Biochemist: The target is a bacterial type II toxin-antitoxin system RelE/ParE family toxin.

Its sequence is: MSWRVVLRPEVEGDVAEAAGWYEERHKGLGAMFVEEVITVWDELAENPLLNSRRDQAKNVRWRYPKRFPYRIVYEVFDEERVVVVAAVLHATRADRHWRARV

The starting nanobody, numbered sequentially along its chain, is: QVQLVESGGGLVQAGGSLRLACIASGRTFSRLSMAWFRQAPGKEREFVAAINSIDGSTYYGESVKGRFTISRDNAKNTVYLQMNRLKPEDTAVYFCAATVFSSEYIIREEGYYFWGQGTQVTVSS

The two are predicted to dock like this:
């Protein structure tokens, strides 16, 4: 069963900043990062509900790419079958940075 | 994995036309903004055209505006570049590129992380 995955506007900047950072360190690493983020988004489209909830009122959850310490934060709207990606931020960033978006 | 394969390049006389195609693999094609870039020998890679993933808006480099048209067919996972009134200056390797971005990044090479191998276009005088 499939969900529609939608990105909040801030997410482009999140991905661009992270990918740029990785690409500056090693040629091709930015592309690897973006590929893993897309893989997570595809997995969310298949089943967003495998992770534990963090905020029941908002139904906020998160996942990580396989090789990168970035948190992909998302909201699940079960009745609409929609997943809204709210943030792609380094896992050590304070929670307030994504909480302001949900 | 996003993989891009270009086709449709070749030799054409000045004034002629070619249609390039870029087939994307992967199930996220509709989320991708797509672009064409080109590189002539000894020159930097140049932006040619882009099509936005969200609203389908198109953008063109000044040297090709009015002559080239970018379009996409989501059912076929394909983006096209129709090139009309070709000039010898259009001779280059043409690269298809893709990104998850839909903003200012789509007209800049640095915004693209998925690239095809390129297809040669040669315009003879």
């Amino acid at each position: 069963m499939s969900w529609r995955v939608v990105l909040r506007p801030e997410v482009e900047g999140d991905v661009a900043e992270a990918a740029g950072w990785y690409e500056e360190r090693h040629k091709g690493l930015g592309a690897m990062f973006v590929e893993e983020v897309i893989t997570v988004w595809d997995e969310l489209a298949e089943n967003p509900l495998l992770n534990s909830r963090r905020d029941q009122a908002k139904n906020v959850r998160w996942r990580y790419p396989k090789r990168f310490p970035y948190r992909i934060v998302y909201e699940v709207f079960d009745e609409e079958r929609v997943v809204v990606v709210a943030a792609v931020l380094h896992a050590t960033r304070a929670d307030r940075h994504w909480r302001a978006r949900v | 994995q996003v993989q891009l394969v270009e086709s449709g390049g070749g030799l054409v006389q000045a004034g002629g036309s070619l249609r390039l195609a870029c087939i994307a693999s992967g199930r996220t094609f509709s989320r991708l903004s797509m672009a064409w870039f080109r590189q002539a020998p000894g020159k930097e890679r140049e932006f040619v055209a882009a099509i936005n993933s969200i609203d389908g808006s198109t953008y063109y480099g000044e040297s090709v505006k009015g002559r080239f048209t970018i379009s996409r067919d989501n059912a076929k996972n394909t983006v096209y570049l129709q090139m009309n009134r070709l000039k010898p200056e259009d001779t280059a390797v043409y690269f298809c590129a893709a990104t998850v971005f839909s903003s200012e990044y789509i007209i800049r090479e640095e915004g693209y992380y998925f690239w095809g191998q390129g297809t040669q276009v040669t315009v003879s005088s």

Structural biologist: Every structure here, and every gain, loss or lack of change in binding, is a computational estimate rather than a measurement.

Biochemist: The first step is S102T in the binder's CDR3, where serine hydrogen bonds to target E12 through both backbone and side chain. What happens?

Structural biologist: Computed binding is about the same, so the starting design remains the incumbent, our best so far. Threonine makes the same bonds, probably because it keeps the hydroxyl.

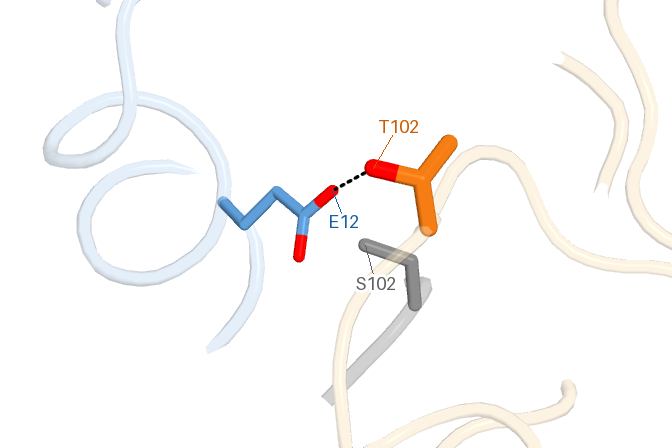
S102T is shown beside target E12, with the old side chain in gray, the new one in orange and the target in blue. These views use one predicted model apiece and draw its polar contacts as dashes; only those that persist from model to model count as bonds in the text.

Biochemist: What about R31W in CDR1? The arginine forms a salt bridge with target D42.

Structural biologist: Computed binding goes up, and this becomes the incumbent. Tryptophan lies against target V5, L7, I38 and W41, spanning strand and helix. Covering that hydrophobic patch plausibly outweighs the lost salt bridge. Elsewhere, binder F114 trades target I38 for A31, and binder Y105 leaves target A16.

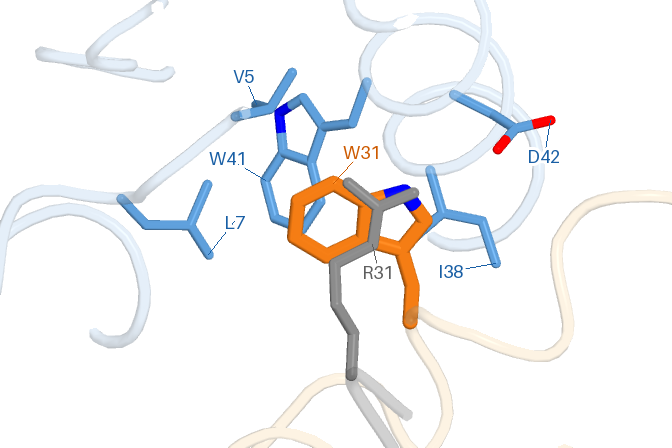
R31W is shown with target V5, L7, I38, W41 and D42.

Biochemist: Next is T28P/Y113L. In CDR1, T28 rests on target I38, while Y113 in CDR3 covers target A19, G30, A31 and V34.

Structural biologist: The pair is predicted to bind worse, and neither edit is kept. No reliable pose emerges, so contacts cannot explain the result. Proline might distort the loop, or leucine might cover less than a ring, but their effects cannot be separated.

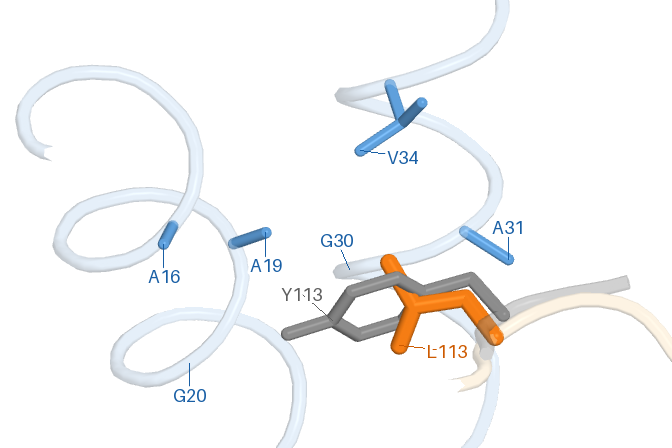
Y113L is shown with target A16, A19, G20, G30, A31 and V34.

Biochemist: How does V100F fare? This CDR3 valine sits against target V34, I38 and W41.

Structural biologist: It is expected to hurt, so valine stays. The variant's placement is uncertain, though one possibility is that a phenyl ring is too bulky for the space against this helix.

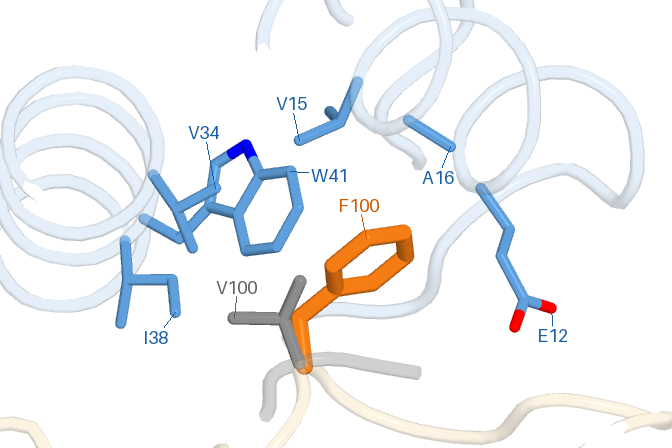
V100F is shown with target E12, V15, A16, V34, I38 and W41.

Biochemist: And W31I, replacing the tryptophan that meets target V5, L7, I38 and W41?

Structural biologist: Computed binding goes down sharply, and the incumbent stands. There is no dependable pose to inspect. My inference is that being hydrophobic is not enough, and that isoleucine lacks the reach and flat face of tryptophan.

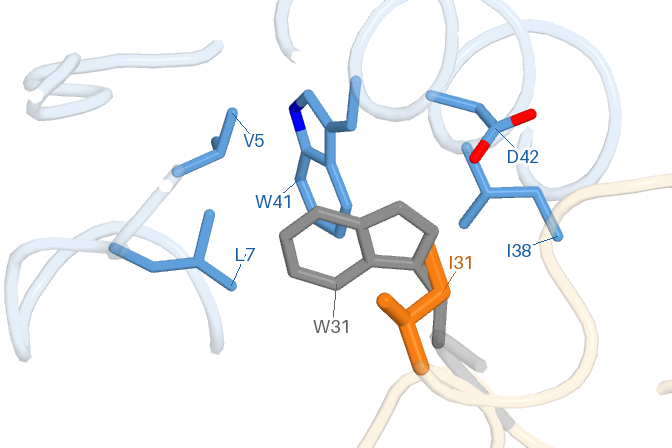
W31I is overlaid on the earlier design's pose, with target V5, L7, I38, W41 and D42.

Biochemist: Take R27K/V100W. In the incumbent, R27 of CDR1 only grazes target D42, and V100 contacts target V34, I38 and W41.

Structural biologist: This variant is predicted to bind far worse and is set aside. Its binding geometry is unresolved. Crowding at position 100 would agree with the phenylalanine result, but the lysine could contribute too.

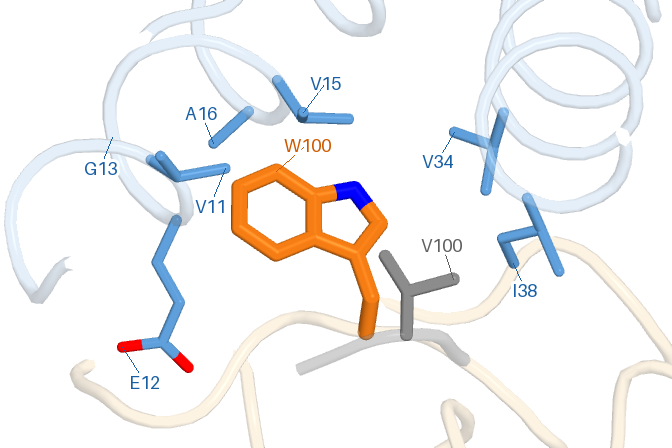
V100W is shown with target residues including E12, V15, A16, V34 and I38.

Biochemist: What about N52S/Y113F? N52 in CDR2 has no consistent contact with the target, and Y113 lies over target A19, G30, A31 and V34.

Structural biologist: Together they are expected to help, and both enter the incumbent. S52 also lacks a steady partner, and F113 covers the same residues as tyrosine. That nonpolar patch may prefer a ring without a hydroxyl, but the contacts do not explain the gain, and neither edit can be credited alone.

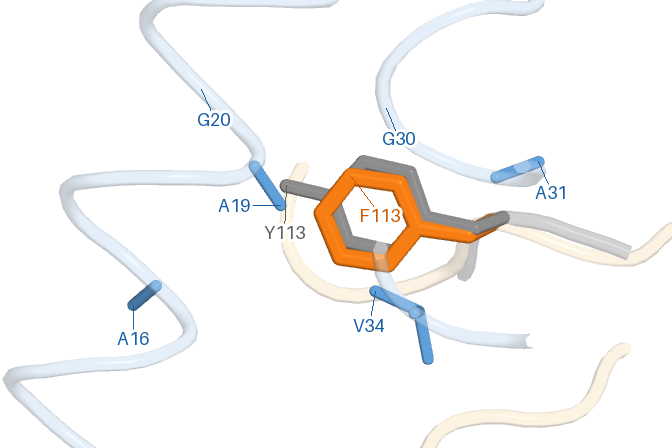
Y113F is shown with target A16, A19, G20, G30, A31 and V34.

Biochemist: S102T comes up again on this background, where the serine bonds to target E12 only through the backbone. What is the result?

Structural biologist: Predicted binding hardly moves, and serine stays. Threonine adds a side-chain hydrogen bond to target E12. Meanwhile, binder T28 swaps its contact with target I38 for a hydrogen bond to D42, and binder R27 loses its salt bridge to target E46. These shifts may offset each other.

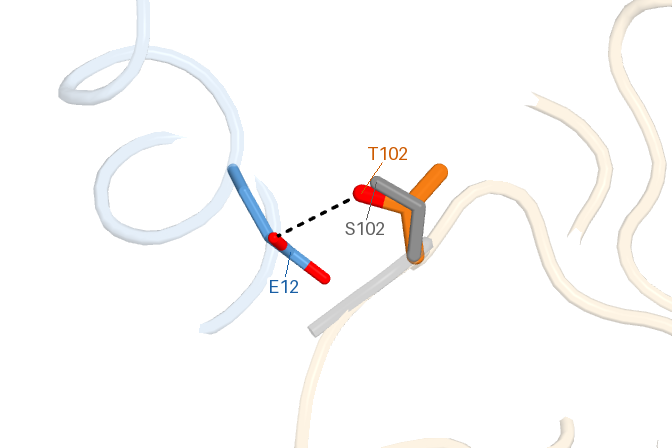
S102T is shown with target E12.

Biochemist: Then W31F, at the tryptophan touching target V5, L7, I38 and W41?

Structural biologist: Computed binding goes down, so tryptophan is retained. Phenylalanine reaches target V5 and W41 but misses L7 and I38, while binder F114 shifts from target A31 to I38. Taken with isoleucine, this suggests the patch rewards the full breadth of the indole ring.

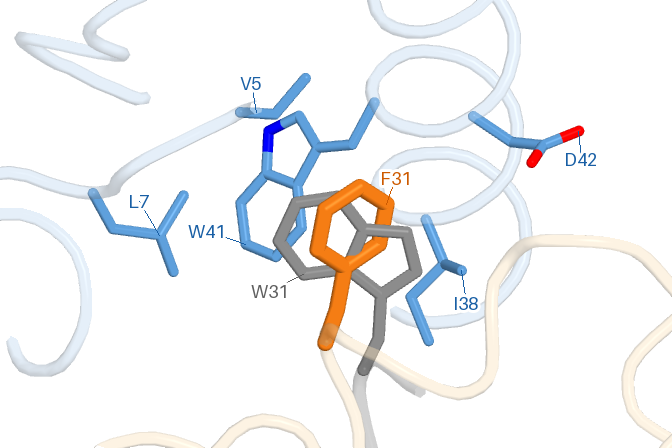
W31F is shown with target V5, L7, I38, W41 and D42.

Biochemist: The next step is T28E/L32W, both in CDR1. T28 leans on target I38, which binder L32 only brushes.

Structural biologist: The combination is expected to hurt badly and is dropped. It cannot be placed on the target with confidence. Glutamate might be repelled by target D42, or tryptophan might not fit, but either explanation is a guess.

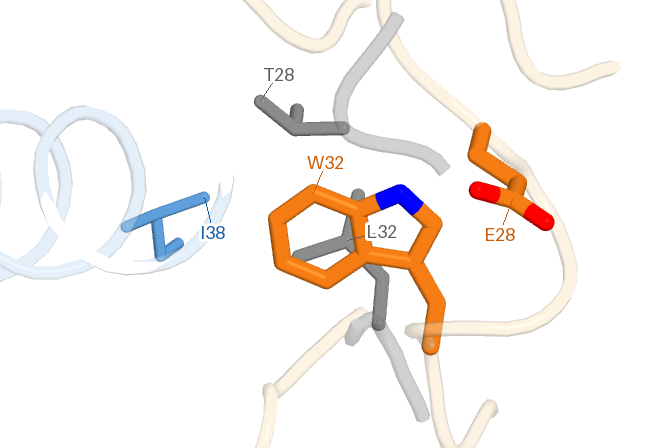
T28E/L32W is shown with target I38.

Biochemist: How about V100D/F114I in CDR3? V100 meets target V34, I38 and W41, and F114 meets target A31, V34 and E35.

Structural biologist: Computed binding goes far down, leaving the incumbent in place. No trustworthy pose results. Burying aspartate among hydrophobic side chains is likely costly, although removing the ring at 114 may matter as well.

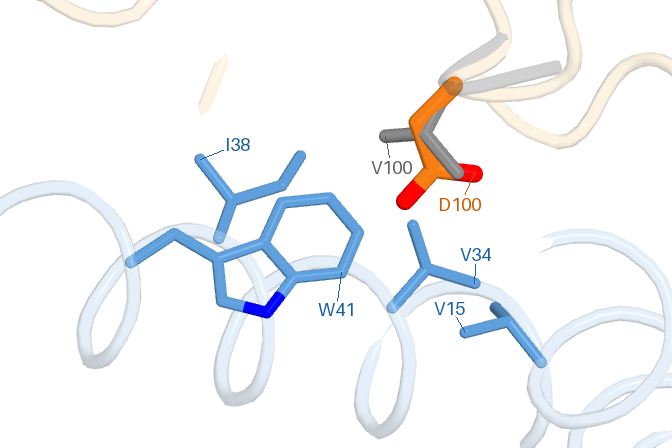
V100D is overlaid on the earlier design's pose, with target V15, V34, I38 and W41.

Biochemist: What does F113S do? The phenylalanine spans target A19, G30, A31 and V34.

Structural biologist: The variant is predicted to bind much worse, so F113 stays. Serine still touches target A31 and V34 but loses A19 and G30. Alanine and glycine offer little side-chain bulk, so the binder probably has to supply a broad surface to fill this space.

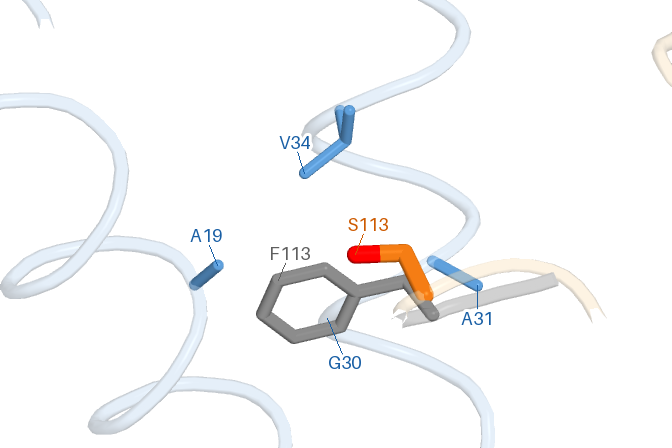
F113S is shown with target A19, G30, A31 and V34.

Biochemist: And Y105R in CDR3? In the incumbent, the tyrosine rests against target E12 and A16.

Structural biologist: Computed binding goes up substantially, making this the incumbent. Arginine keeps the contact with target A16 and forms a salt bridge with E12. It seems well suited, with a long stem for packing and a positive tip for the carboxylate. The gain comes even though binder R27 loses its bridge to target E46 and binder W31 loses touch with target I38.

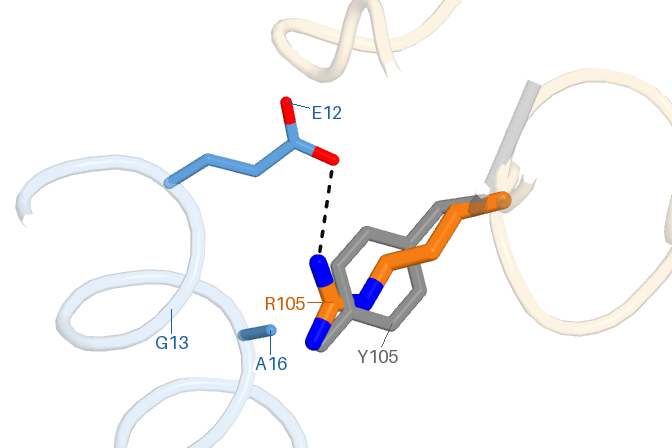
Y105R is shown with target E12, G13 and A16.

Biochemist: Next is T28S. At this point the threonine hydrogen bonds to target D42.

Structural biologist: The edit is expected to make little difference, and threonine is kept. Serine makes only glancing contact with target D42, which suggests that this hydrogen bond contributes little.

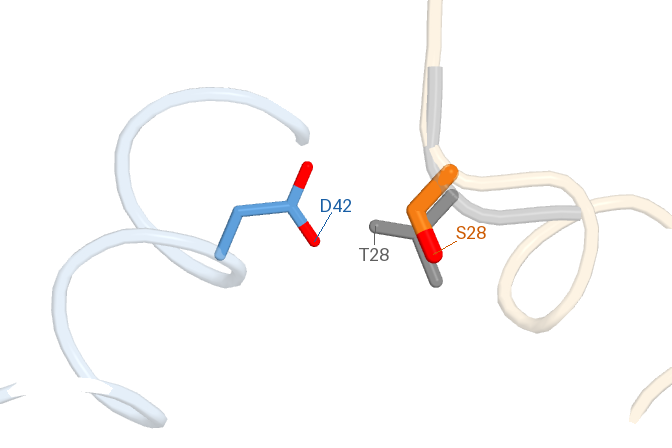
T28S is shown with target D42.

Biochemist: What about S102G? Here the serine holds target E12 through both backbone and side-chain hydrogen bonds.

Structural biologist: With glycine, the design is predicted to bind worse, so serine remains. Only the backbone bond survives. The missing hydroxyl may matter, since threonine is tolerated, but glycine could also make the loop too flexible.

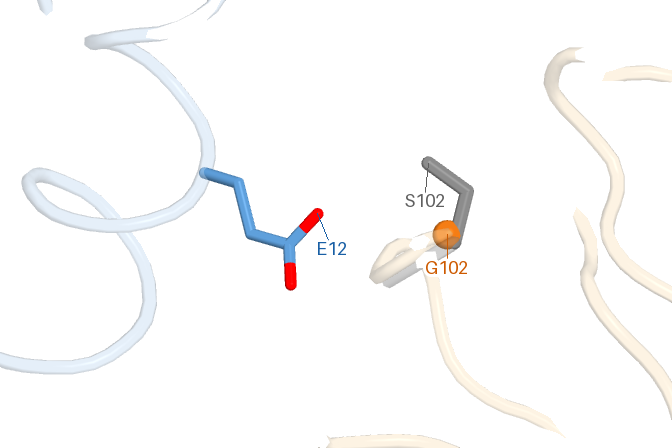
S102G is shown with target E12.

Biochemist: And F114Q, where the ring sits against target A31, V34 and E35?

Structural biologist: Computed binding goes down steeply, and the edit is discarded. Glutamine merely skims target E35, while neighboring binder F113 picks up E35 and loses target A19. The ring at 114 probably both covers the helix and helps position its neighbor.

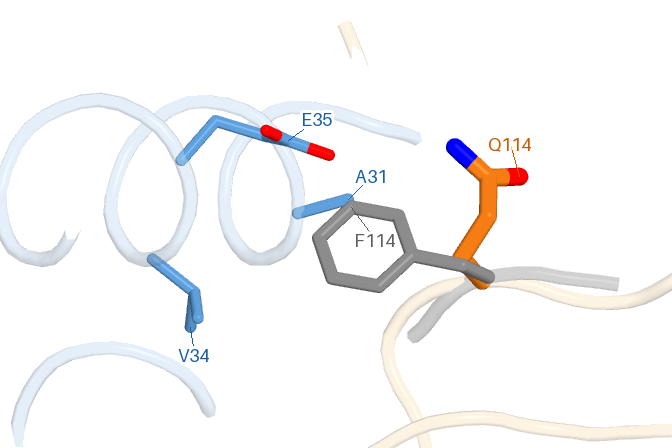
F114Q is shown with target A31, V34 and E35.

Biochemist: Which design comes out best overall?

Structural biologist: The incumbent carrying R31W/N52S/Y105R/Y113F. It is predicted to bind far better than the starting nanobody, and its interface is modelled with confidence.

Its sequence is: QVQLVESGGGLVQAGGSLRLACIASGRTFSWLSMAWFRQAPGKEREFVAAISSIDGSTYYGESVKGRFTISRDNAKNTVYLQMNRLKPEDTAVYFCAATVFSSERIIREEGYFFWGQGTQVTVSS

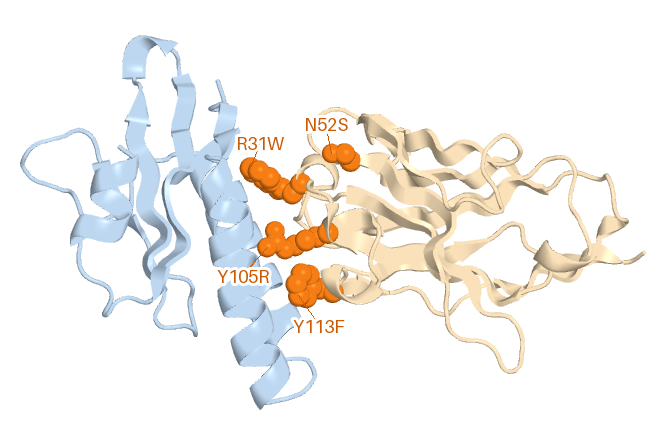
The whole final complex is shown with the target in pale blue, the binder in pale orange and the side chains of R31W/N52S/Y105R/Y113F as orange spheres.

Biochemist: So what does this target want from a binder?

Structural biologist: The predictions favor hydrophobic side chains sized to each part of a mostly helical surface. At binder position 31, tryptophan does best of those tried, covering target V5, L7 and W41. At 100, a compact valine suits target V34, I38 and W41. Aromatic rings are favored at 113, over target A19, G30, A31 and V34, and at 114, against target A31, V34 and E35.

They also favor polar partners around target E12: arginine at binder position 105 for a salt bridge, and serine or threonine at 102. Binder F101 and S103 contact that region too, and Q1, V2 and R27 meet target E35, but no step isolates their contributions. The value of S52 is likewise unresolved, while position 28 accepts threonine or serine.

The predictions argue against shrinking binder W31, putting a bulky ring at 100, replacing the rings at 113 or 114 with smaller polar side chains, and using glycine at 102. Proline or glutamate at 28, tryptophan at 32 and aspartate at 100 also deserve caution, though each appears only alongside another edit.